# Shaping a nanobody against stage VI sporulation protein F

An isoleucine on a helix is our landmark today: in the starting model, two phenylalanines and a lysine of the nanobody gathered around it. It belongs to the target, stage VI sporulation protein F from unclassified Candidatus Peregrinibacteria, possibly represented here by a single domain.

The target: MGIFFKSFQQKLKALLLKLSIEYGLNETDIDKLLRMAHAFRAQDVKTVQKIADTMIKYKLFEKPEDQMVNGIREKMPKY

The starting nanobody: QVQLVESGGGLVQAGGSLRLSCAASGRTFNIDKMAWFRQAPGKEREFVAAVNWDGITAYADSVKGRFTISRDNAKNTVFLQMNSLKPEDTAVYYCAAIEKSRSGYFSRGRYYWGQGTQVTVSS

Co-folded model of the target and the binder:
Amino acid sequence: MGIFFKSFQQKLKALLLKLSIEYGLNETDIDKLLRMAHAFRAQDVKTVQKIADTMIKYKLFEKPEDQMVNGIREKMPKY
Amino acid sequence: QVQLVESGGGLVQAGGSLRLSCAASGRTFNIDKMAWFRQAPGKEREFVAAVNWDGITAYADSVKGRFTISRDNAKNTVFLQMNSLKPEDTAVYYCAAIEKSRSGYFSRGRYYWGQGTQVTVSS
């Protein structure tokens, strides 16, 4: 189970590094993103990226958690 | 204070390669992340690539697979190897150094910027 998580964790670290530098997300913003990824049962880095893109585009990081969840549910493309 | 000096820019034909270098000097012990950004005329500055102290790298989608960022921590130098260059890569390329943050591993502290180096890719 640790081996299973290492590949995902490496790819996730690369995504979070990108988001931090490209969009200026602080540790609080990163924590919010990871909580949303958990709430939406993201199972790969591409899904975490879609959640992040939605949160950035619609400025959801500044919203209370219930509005953050609703915003992602309403605005994120499903495929 | 941290000073950044870029080098390696120039004019190159499409399909060609360039290697940019950026040397940091001054109070470099607190630098965690080094990155490249670029700005084309009439556009906003955009992220290109970054590498942190642990060697984790990140790339903009538009350059992934063509550009490689690397870092020599002993010399506080970051490099950007740019292959398969396209005219749309034409921009001023800026080196950035980012201080360690008290807030956590992914948080960023103060940014330092170089003056930029021009890359021009002709068709």
């Amino acid at each position: 189970m640790g081996i299973f998580f290492k590949s995902f964790q490496q790819k996730l670290k690369a995504l979070l590094l990108k988001l931090s530098i490209e969009y200026g997300l602080n540790e609080t913003d990163i924590d919010k993103l990871l909580r949303m990824a958990h709430a939406f049962r993201a199972q790969d880095v591409k899904t975490v990226q879609k959640i992040a893109d939605t949160m950035i585009k619609y400025k959801l990081f500044e919203k209370p958690e219930d509005q953050m969840v609703n915003g992602i549910r309403e605005k994120m493309p499903k495929y | 204070q941290v000073q950044l000096v870029e080098s390696g820019g120039g004019l190159v034909q499409a399909g060609g390669s360039l290697r940019l270098s950026c040397a940091a000097s001054g109070r470099t012990f607190n630098i965690d992340k080094m990155a490249w950004f670029r700005q084309a005329p009439g556009k906003e500055r955009e992220f290109v690539a970054a590498v942190n102290w642990d060697g984790i790298t990140a790339y903009a989608d538009s350059v992934k697979g063509r550009f490689t960022i690397s870092r020599d921590n002993a010399k506080n130098t970051v490099f950007l190897q740019m292959n398969s260059l396209k005219p749309e890569d034409t921009a001023v390329y800026y080196c950035a150094a980012i201080e360690k943050s008290r807030s956590g591993y992914f948080s960023r502290g103060r940014y330092y910027w170089g003056q930029g180096t021009q890359v021009t890719v002709s068709s």

Every structure and binding effect here was computed, not measured. Numbering runs sequentially along each chain, following no antibody scheme. At each step, a script mutated the baseline, the best design so far. Mutated residues are always the binder's, and the residues they touch are the target's.

## 1. Positions 103, 104, 106

We began in CDR3: Ser103 to Gly, Gly104 to Pro and Phe106 to Tyr. The first two had grazed Glu27; Phe106 lay against Leu16 and Ile30, its backbone hydrogen-bonding to Ser20 and Glu27. Predicted affinity stayed about level, so the baseline stood. Backbone bonds now reached Asn26 and Asp29, and Tyr106 met Leu25 and Phe61, apparently an even trade.

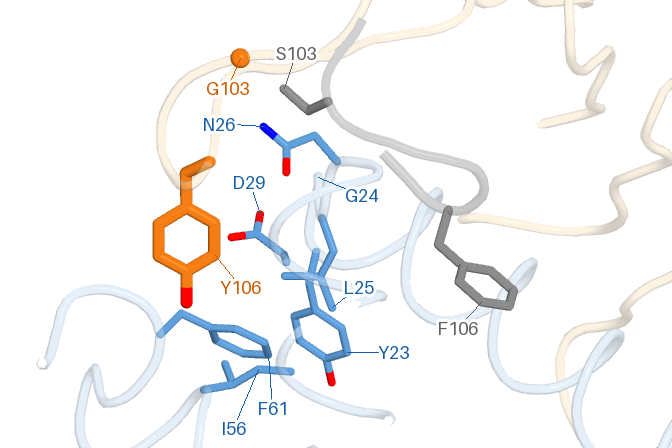
Phe106 to Tyr and Ser103 to Gly (old gray, new orange) near target Leu25, Asn26, Asp29 and Phe61 (blue), with the old binder overlaid on the new pose. In every panel, a dashed line is a polar contact in that particular model; the text counts only contacts that most of the models share.

## 2. Positions 50, 104, 106, 111

Phe106 to Tyr returned with Gly104 to Ala, Ala50 to Leu and Tyr111 to Leu. Ala50 had brushed Leu17 and Ile21; Tyr111, Ser20 and Ile21. The binder was expected to bind much less tightly. No reliable pose emerged; perhaps Leu50 crowded the helix.

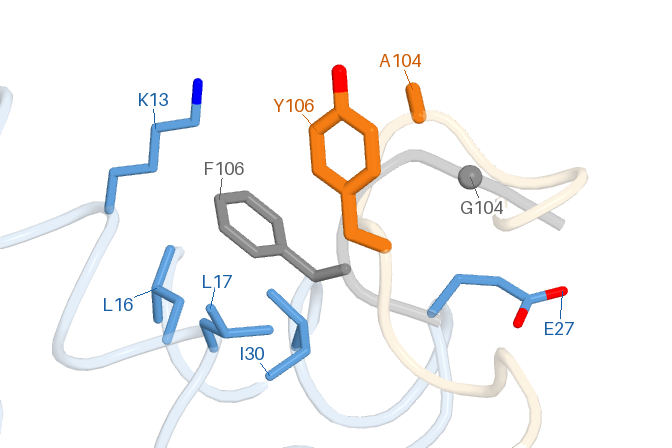
Phe106 to Tyr and Gly104 to Ala near target Leu16, Glu27 and Ile30.

## 3. Positions 35, 103, 108

Next came Ala35 to Phe, Ser103 to Glu and Arg108 to Tyr. Ala35 had no steady partner, while Ser103 skimmed Glu27 and Arg108 skimmed Ser20 and Gly24. These yielded a far looser predicted binder, with uncertain placement. Bulk at 35 or charge repulsion from Glu27 could be responsible.

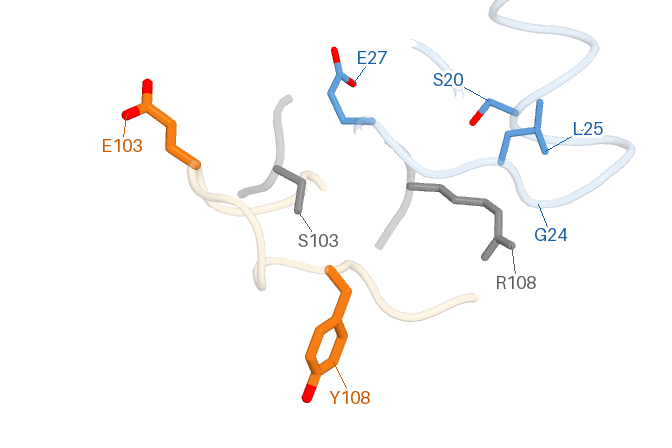
Arg108 to Tyr and Ser103 to Glu, overlaid on the earlier pose, near target Ser20, Gly24 and Glu27.

## 4. Positions 58, 98, 106

Ala58 to Trp and Ile98 to Val accompanied Phe106 to Ile. Ala58 had rested on Leu17 and Lys18; Ile98 grazed Ile21. This made for a much worse modelled binder, without a trustworthy pose. Tryptophan may have overfilled alanine's space.

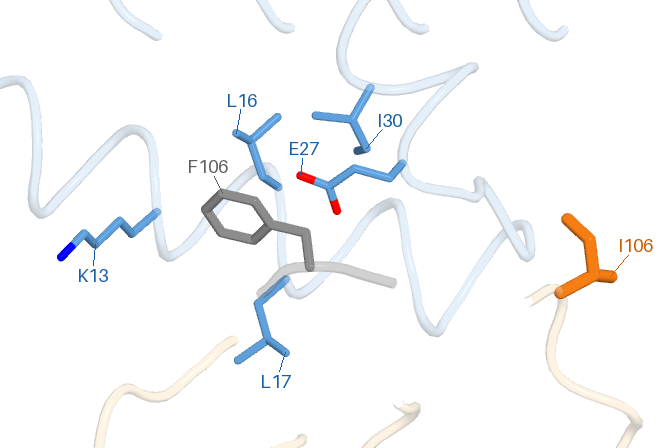
Phe106 to Ile, overlaid on the earlier pose, near target Leu16 and Ile30.

## 5. Positions 58, 103, 106

Ala58 to Glu, Ser103 to Trp and Phe106 to Trp revisited contacts with Leu17, Glu27 and Leu16, respectively. Together they severely hindered predicted binding. The pose was unresolved, but three larger side chains suggested crowding.

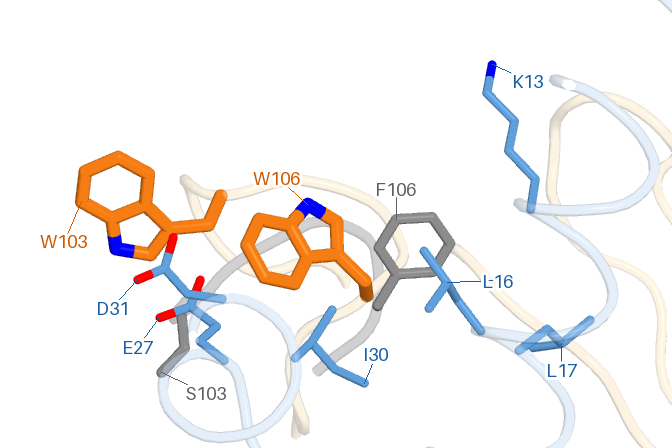
Phe106 to Trp and Ser103 to Trp near target Leu16, Glu27 and Ile30.

## 6. Positions 59, 103, 108, 111

Tyr59 to Trp, Ser103 to Ala, Arg108 to Gly and Tyr111 to Ser all altered glancing contacts, Tyr59's being with Lys18. Predicted affinity was roughly unchanged, and the baseline stayed. Trp59 and Ala103 kept their light touches while Gly108 and Ser111 lost theirs, suggesting these positions contributed little in this pose.

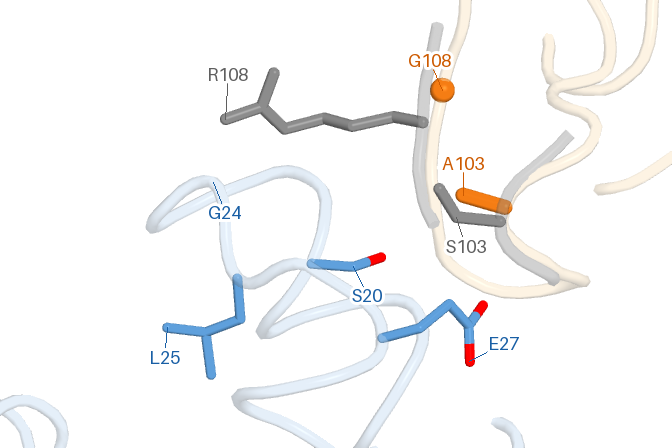
Arg108 to Gly and Ser103 to Ala near target Ser20, Gly24 and Glu27.

## 7. Positions 52, 56, 103, 108

Asn52 to Arg and Ile56 to Val joined Ser103 to Asn and Arg108 to Tyr. Asn52 had brushed Leu17; Ile56 covered Lys13, Ala14 and Leu17. Binding was expected to weaken. With no dependable pose, repulsion between Arg52 and target lysines is only a guess.

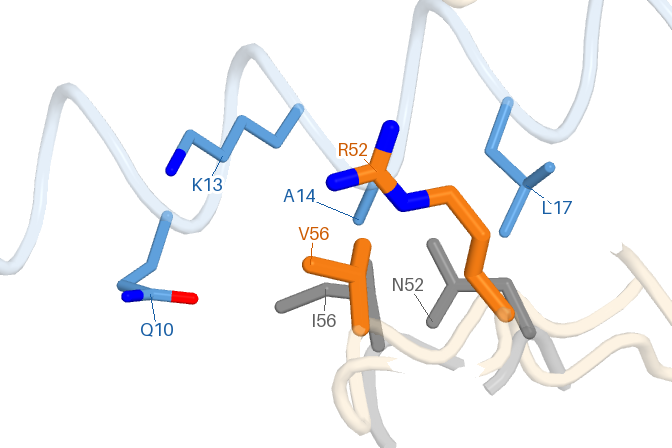
Ile56 to Val and Asn52 to Arg near target Lys13, Ala14 and Leu17.

## 8. Positions 59, 104, 105, 111

Here we had Tyr59 to Arg, Gly104 to Pro, Tyr105 to Trp and Tyr111 to Phe. All had touched lightly, Tyr105 at Glu27. The prediction was a looser binder, with no reliable contacts to explain why.

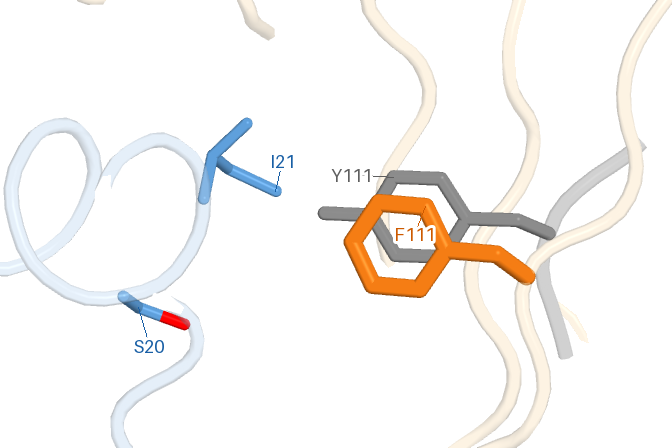
Tyr111 to Phe near target Ser20 and Ile21.

## 9. Positions 56, 59, 98, 104

Ile56 to Pro came with Tyr59 to Phe, Ile98 to Val and Gly104 to Asp. Only Ile56 had packed firmly, around Ala14. These made for a worse computed binder of uncertain pose. Proline, which restricts the backbone, possibly distorted CDR2.

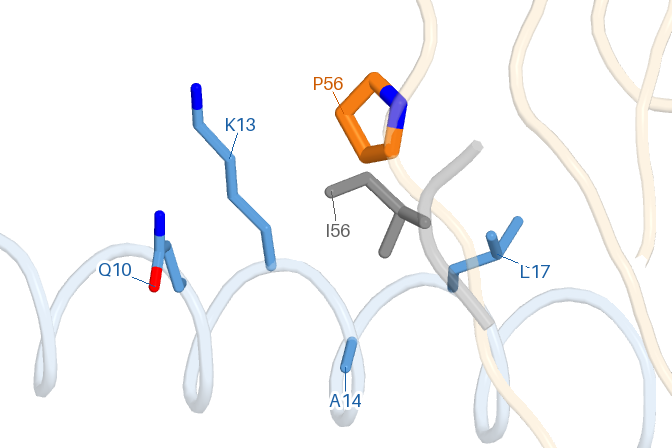
Ile56 to Pro near target Lys13, Ala14 and Leu17.

## 10. Positions 51, 56, 106

Now consider Val51 to Ile, Ile56 to Val and Phe106 to Gly. Val51 had no steady contact, Ile56 covered the helix, and Phe106 met Leu16 and Ile30. The combination helped predicted binding and became the baseline.

The pose shifted: Ile51 brushed Leu17, Val56 held Lys13, and Gly106 grazed Asn26. Elsewhere on the binder, Ala35 gained packing with Ile21, Asn52 with Leu17, and Tyr111 bonded to Ser20's backbone, although Asp61 lost its salt bridge to Lys18. Removing the ring may have let the binder reseat, but no step isolated that mutation.

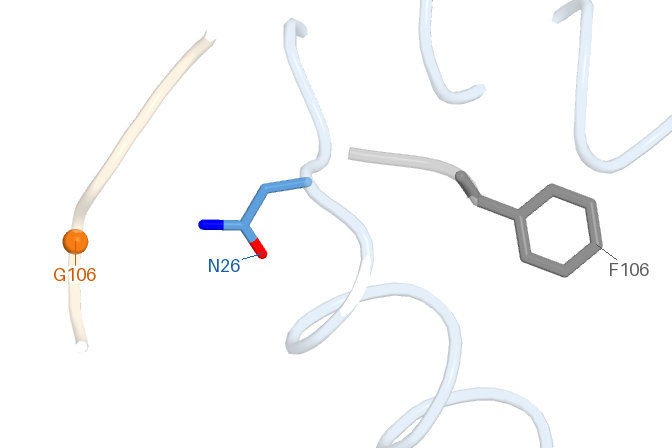
Phe106 to Gly near target Asn26, with the old binder overlaid on the new pose.

## 11. Positions 29, 51, 54, 101

Phe29 to Ser and Asp54 to Glu changed residues without steady partners; Ile51 to Val and Ser101 to Thr changed those touching Leu17 and Asn26. Predicted affinity was near parity, so none was kept. The pose moved and Thr101 skimmed Glu27. Val51 still brushed Leu17, suggesting isoleucine was dispensable.

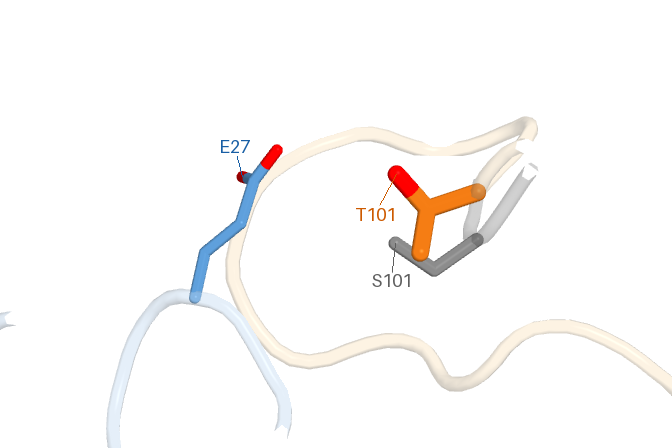
Ser101 to Thr near target Glu27, with the old binder overlaid on the new pose.

## 12. Positions 50, 57, 98, 111

Ala50 to Met and Thr57 to Met altered neighbours of Leu17; Ile98 to Leu and Tyr111 to Ile replaced residues pressed against Ile21. The binder was expected to bind far less tightly. No pose was convincing; packing around these hydrophobic residues was plausibly disrupted.

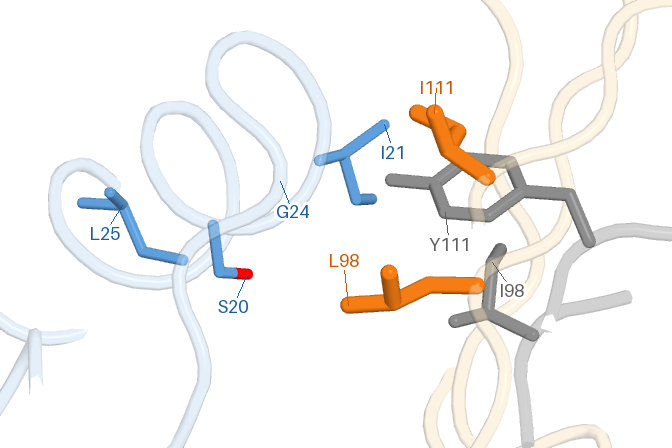
Tyr111 to Ile and Ile98 to Leu near target Ser20 and Ile21.

## 13. Positions 101, 105, 108, 111

Ser101 to Arg, Tyr105 to Thr, Arg108 to Lys and Tyr111 to Leu replaced the partners of Asn26, Thr28, Gly24 and Ile21, respectively. They yielded a much looser predicted binder with no settled pose, perhaps by disturbing too much of CDR3's grip.

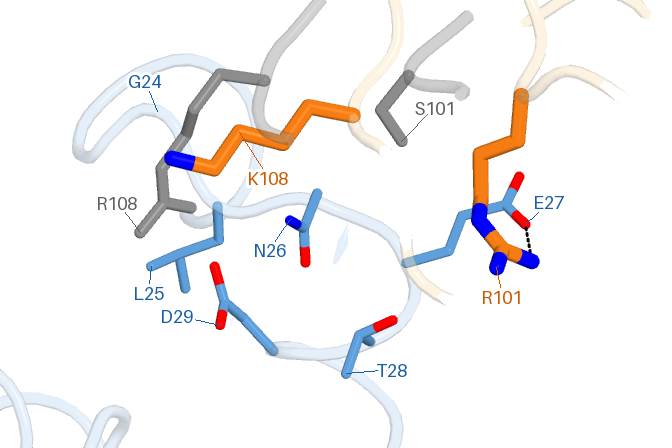
Ser101 to Arg and Arg108 to Lys near target Gly24, Asn26 and Asp29.

## 14. Positions 57, 105, 106

Thr57 to Ser, Tyr105 to Arg and Gly106 to Ile followed. Tyr105 had leaned on Thr28; the others touched only lightly. This made for a worse modelled binder. Ser57 behaved like threonine, but Arg105 merely grazed Asn26 and Thr28, Ile106 found no steady partner, and binder Ala35 left Ile21. Lost packing seemed the likely cost.

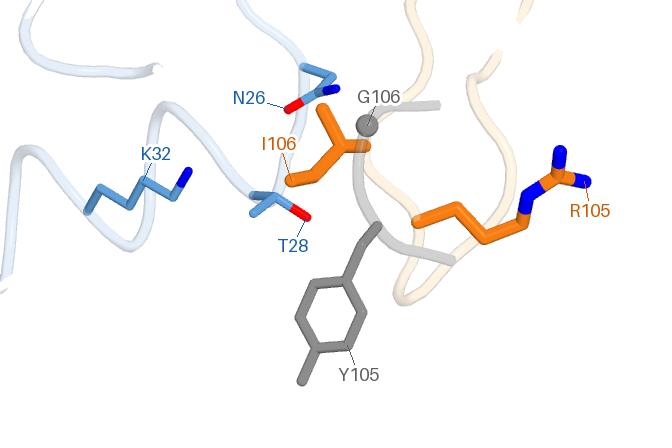
Tyr105 to Arg and Gly106 to Ile near target Asn26 and Thr28, with the old binder overlaid on the new pose.

## 15. Positions 33, 50, 104, 111

Lys33 to Arg, Ala50 to Gln and Tyr111 to Phe changed the surface over Leu17 and Ile21, alongside Gly104 to Tyr near Asn26. Predicted binding was greatly hindered. The pose was unclear, though enlarging position 50 was again a suspect.

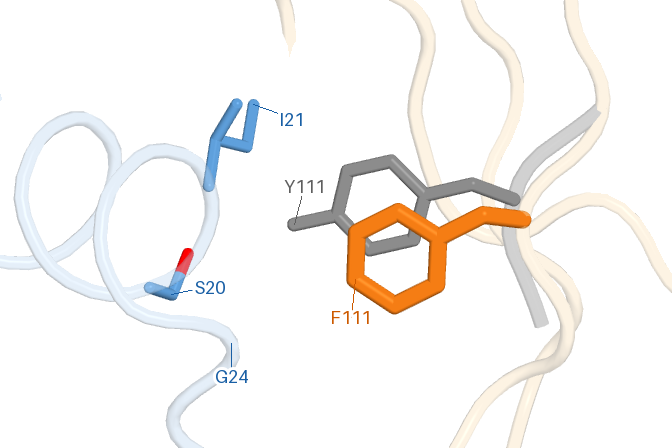
Tyr111 to Phe, overlaid on the earlier pose, near target Ser20 and Ile21.

## 16. Positions 50, 51, 56, 58

CDR2 received Ala50 to Leu, Ile51 to Tyr, Val56 to Met and Ala58 to Asp, where it had touched Lys13, Ala14, Leu17 and Lys18. Predicted affinity fell sharply, leaving no credible pose. This face probably lacked room for larger side chains.

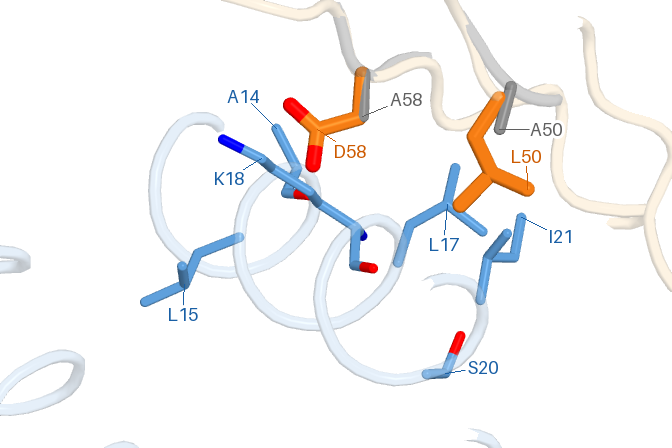
Ala58 to Asp and Ala50 to Leu, overlaid on the earlier pose, near target Ala14, Leu17 and Lys18.

## 17. Positions 33, 57, 59, 111

Lys33 to Arg returned with Thr57 to Trp, Tyr59 to Gln and Tyr111 to Trp. Lys33 had covered Leu17 and Ile21, and Tyr111 bonded to the backbone of Ser20 and Ile21; the others made little or no contact. The binder was expected to bind more tightly and became the baseline.

Arg33 lay on Leu17 and Trp111 on Ile21, while Trp57 and Gln59 touched lightly. Binder Ala50 gained Ile21, Val56 gained Ala14, and Asp54 salt-bridged Lys13, though binder Ala35, Asn52 and Ala58 lost packing. Tryptophan's broad ring may suit Ile21, but the credit belongs to the set.

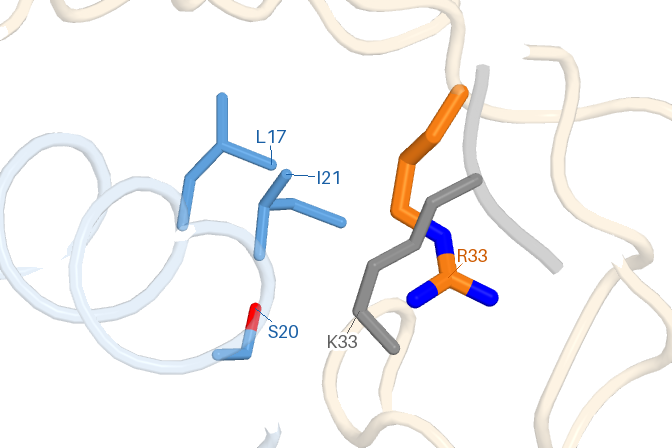
Lys33 to Arg near target Leu17, Ser20 and Ile21.

## 18. Positions 32, 54, 102, 104

Then came Asp32 to Asn, Asp54 to Glu, Arg102 to Tyr and Gly104 to Pro. Asp54 had paired with Lys13 and Arg102 brushed Glu27; the others lacked steady partners. This yielded a tighter predicted binder, carried forward as the baseline.

In a shifted pose, Asn32 hydrogen-bonded to Glu27, while Tyr102 lay against it and bonded through its backbone to Thr28. Binder Arg33 salt-bridged Glu27, bonded to Ser20 and met Ile21. Glu54 and Pro104 had no steady contacts, and binder Asp61's intermittent bridge to Lys18 was lost. Removing Asp32's negative charge plausibly let Glu27 approach.

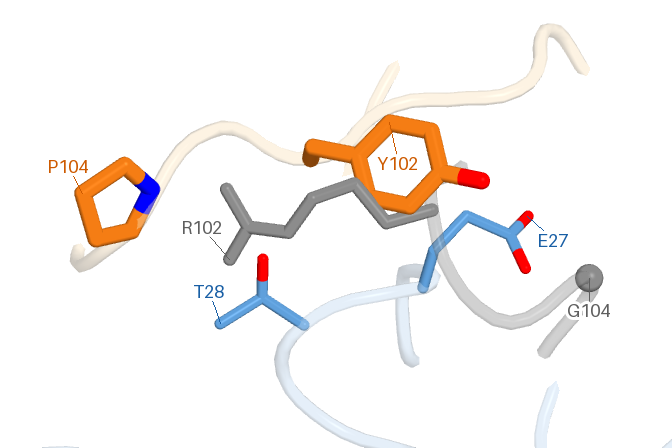
Arg102 to Tyr and Gly104 to Pro near target Glu27 and Thr28, with the old binder overlaid on the new pose.

## 19. Positions 102, 107, 108

Tyr102 to Asp, beside Glu27, accompanied Ser107 to Thr and Arg108 to Trp. Ser107's backbone had bonded to Asn26, and Arg108 salt-bridged Asp29 and Glu62. These made for a far worse predicted binder. Asp102 disengaged, Thr107 only grazed Asn26, and Trp108 rested there without salt bridges. Binder Asn32 and Arg33 also lost their bonds to Glu27. Adding negative charge and removing positive charge probably clashed with this acidic patch.

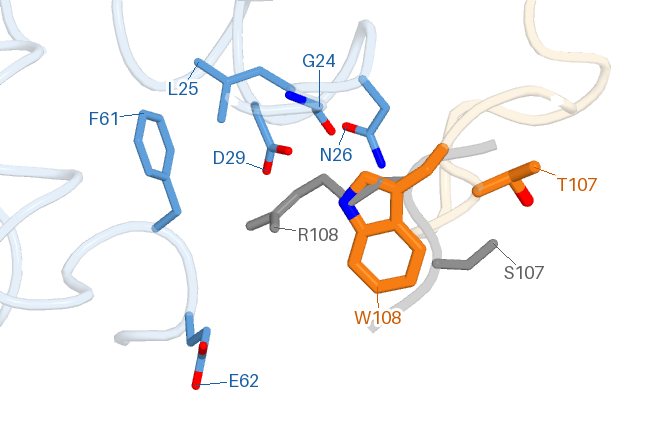
Arg108 to Trp and Ser107 to Thr near target Asn26, Asp29 and Glu62.

## What this target wants

The best design came from step 18 and carried the mutations of steps 10, 17 and 18. It was predicted to bind far better than the start, with moderate confidence in its interface.

Its sequence: QVQLVESGGGLVQAGGSLRLSCAASGRTFNINRMAWFRQAPGKEREFVAAINWEGVWAQADSVKGRFTISRDNAKNTVFLQMNSLKPEDTAVYYCAAIEKSYSPYGSRGRWYWGQGTQVTVSS

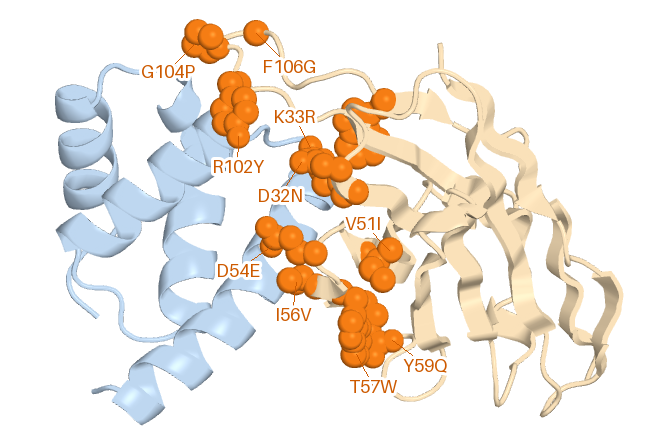
The final complex, with the target pale blue, the binder pale orange and side chains that differ from the start as orange spheres.

Mutations always came in groups, so the lessons are inferences. The predictions favored a snug hydrophobic surround for target Ile21, built from binder Ala35, Phe37, Phe47, Ala50, Ile98 and Trp111. They also favored compact binder residues, Ala50, Val56 and Ala58, over target Ala14 and Leu17.

At the acidic patch, they favored positive charges and hydrogen-bond donors: binder Arg33 and Asn32 for Glu27, with Tyr102 packed alongside, and Arg108 for Asp29 and Glu62. CDR3, with glycine at 106, used its backbone to hold target Asn26 through Thr28.

On this modelled evidence, avoid enlarging binder positions 35, 50 and 58, and avoid making CDR3 more negative where it faces the target's acidic residues.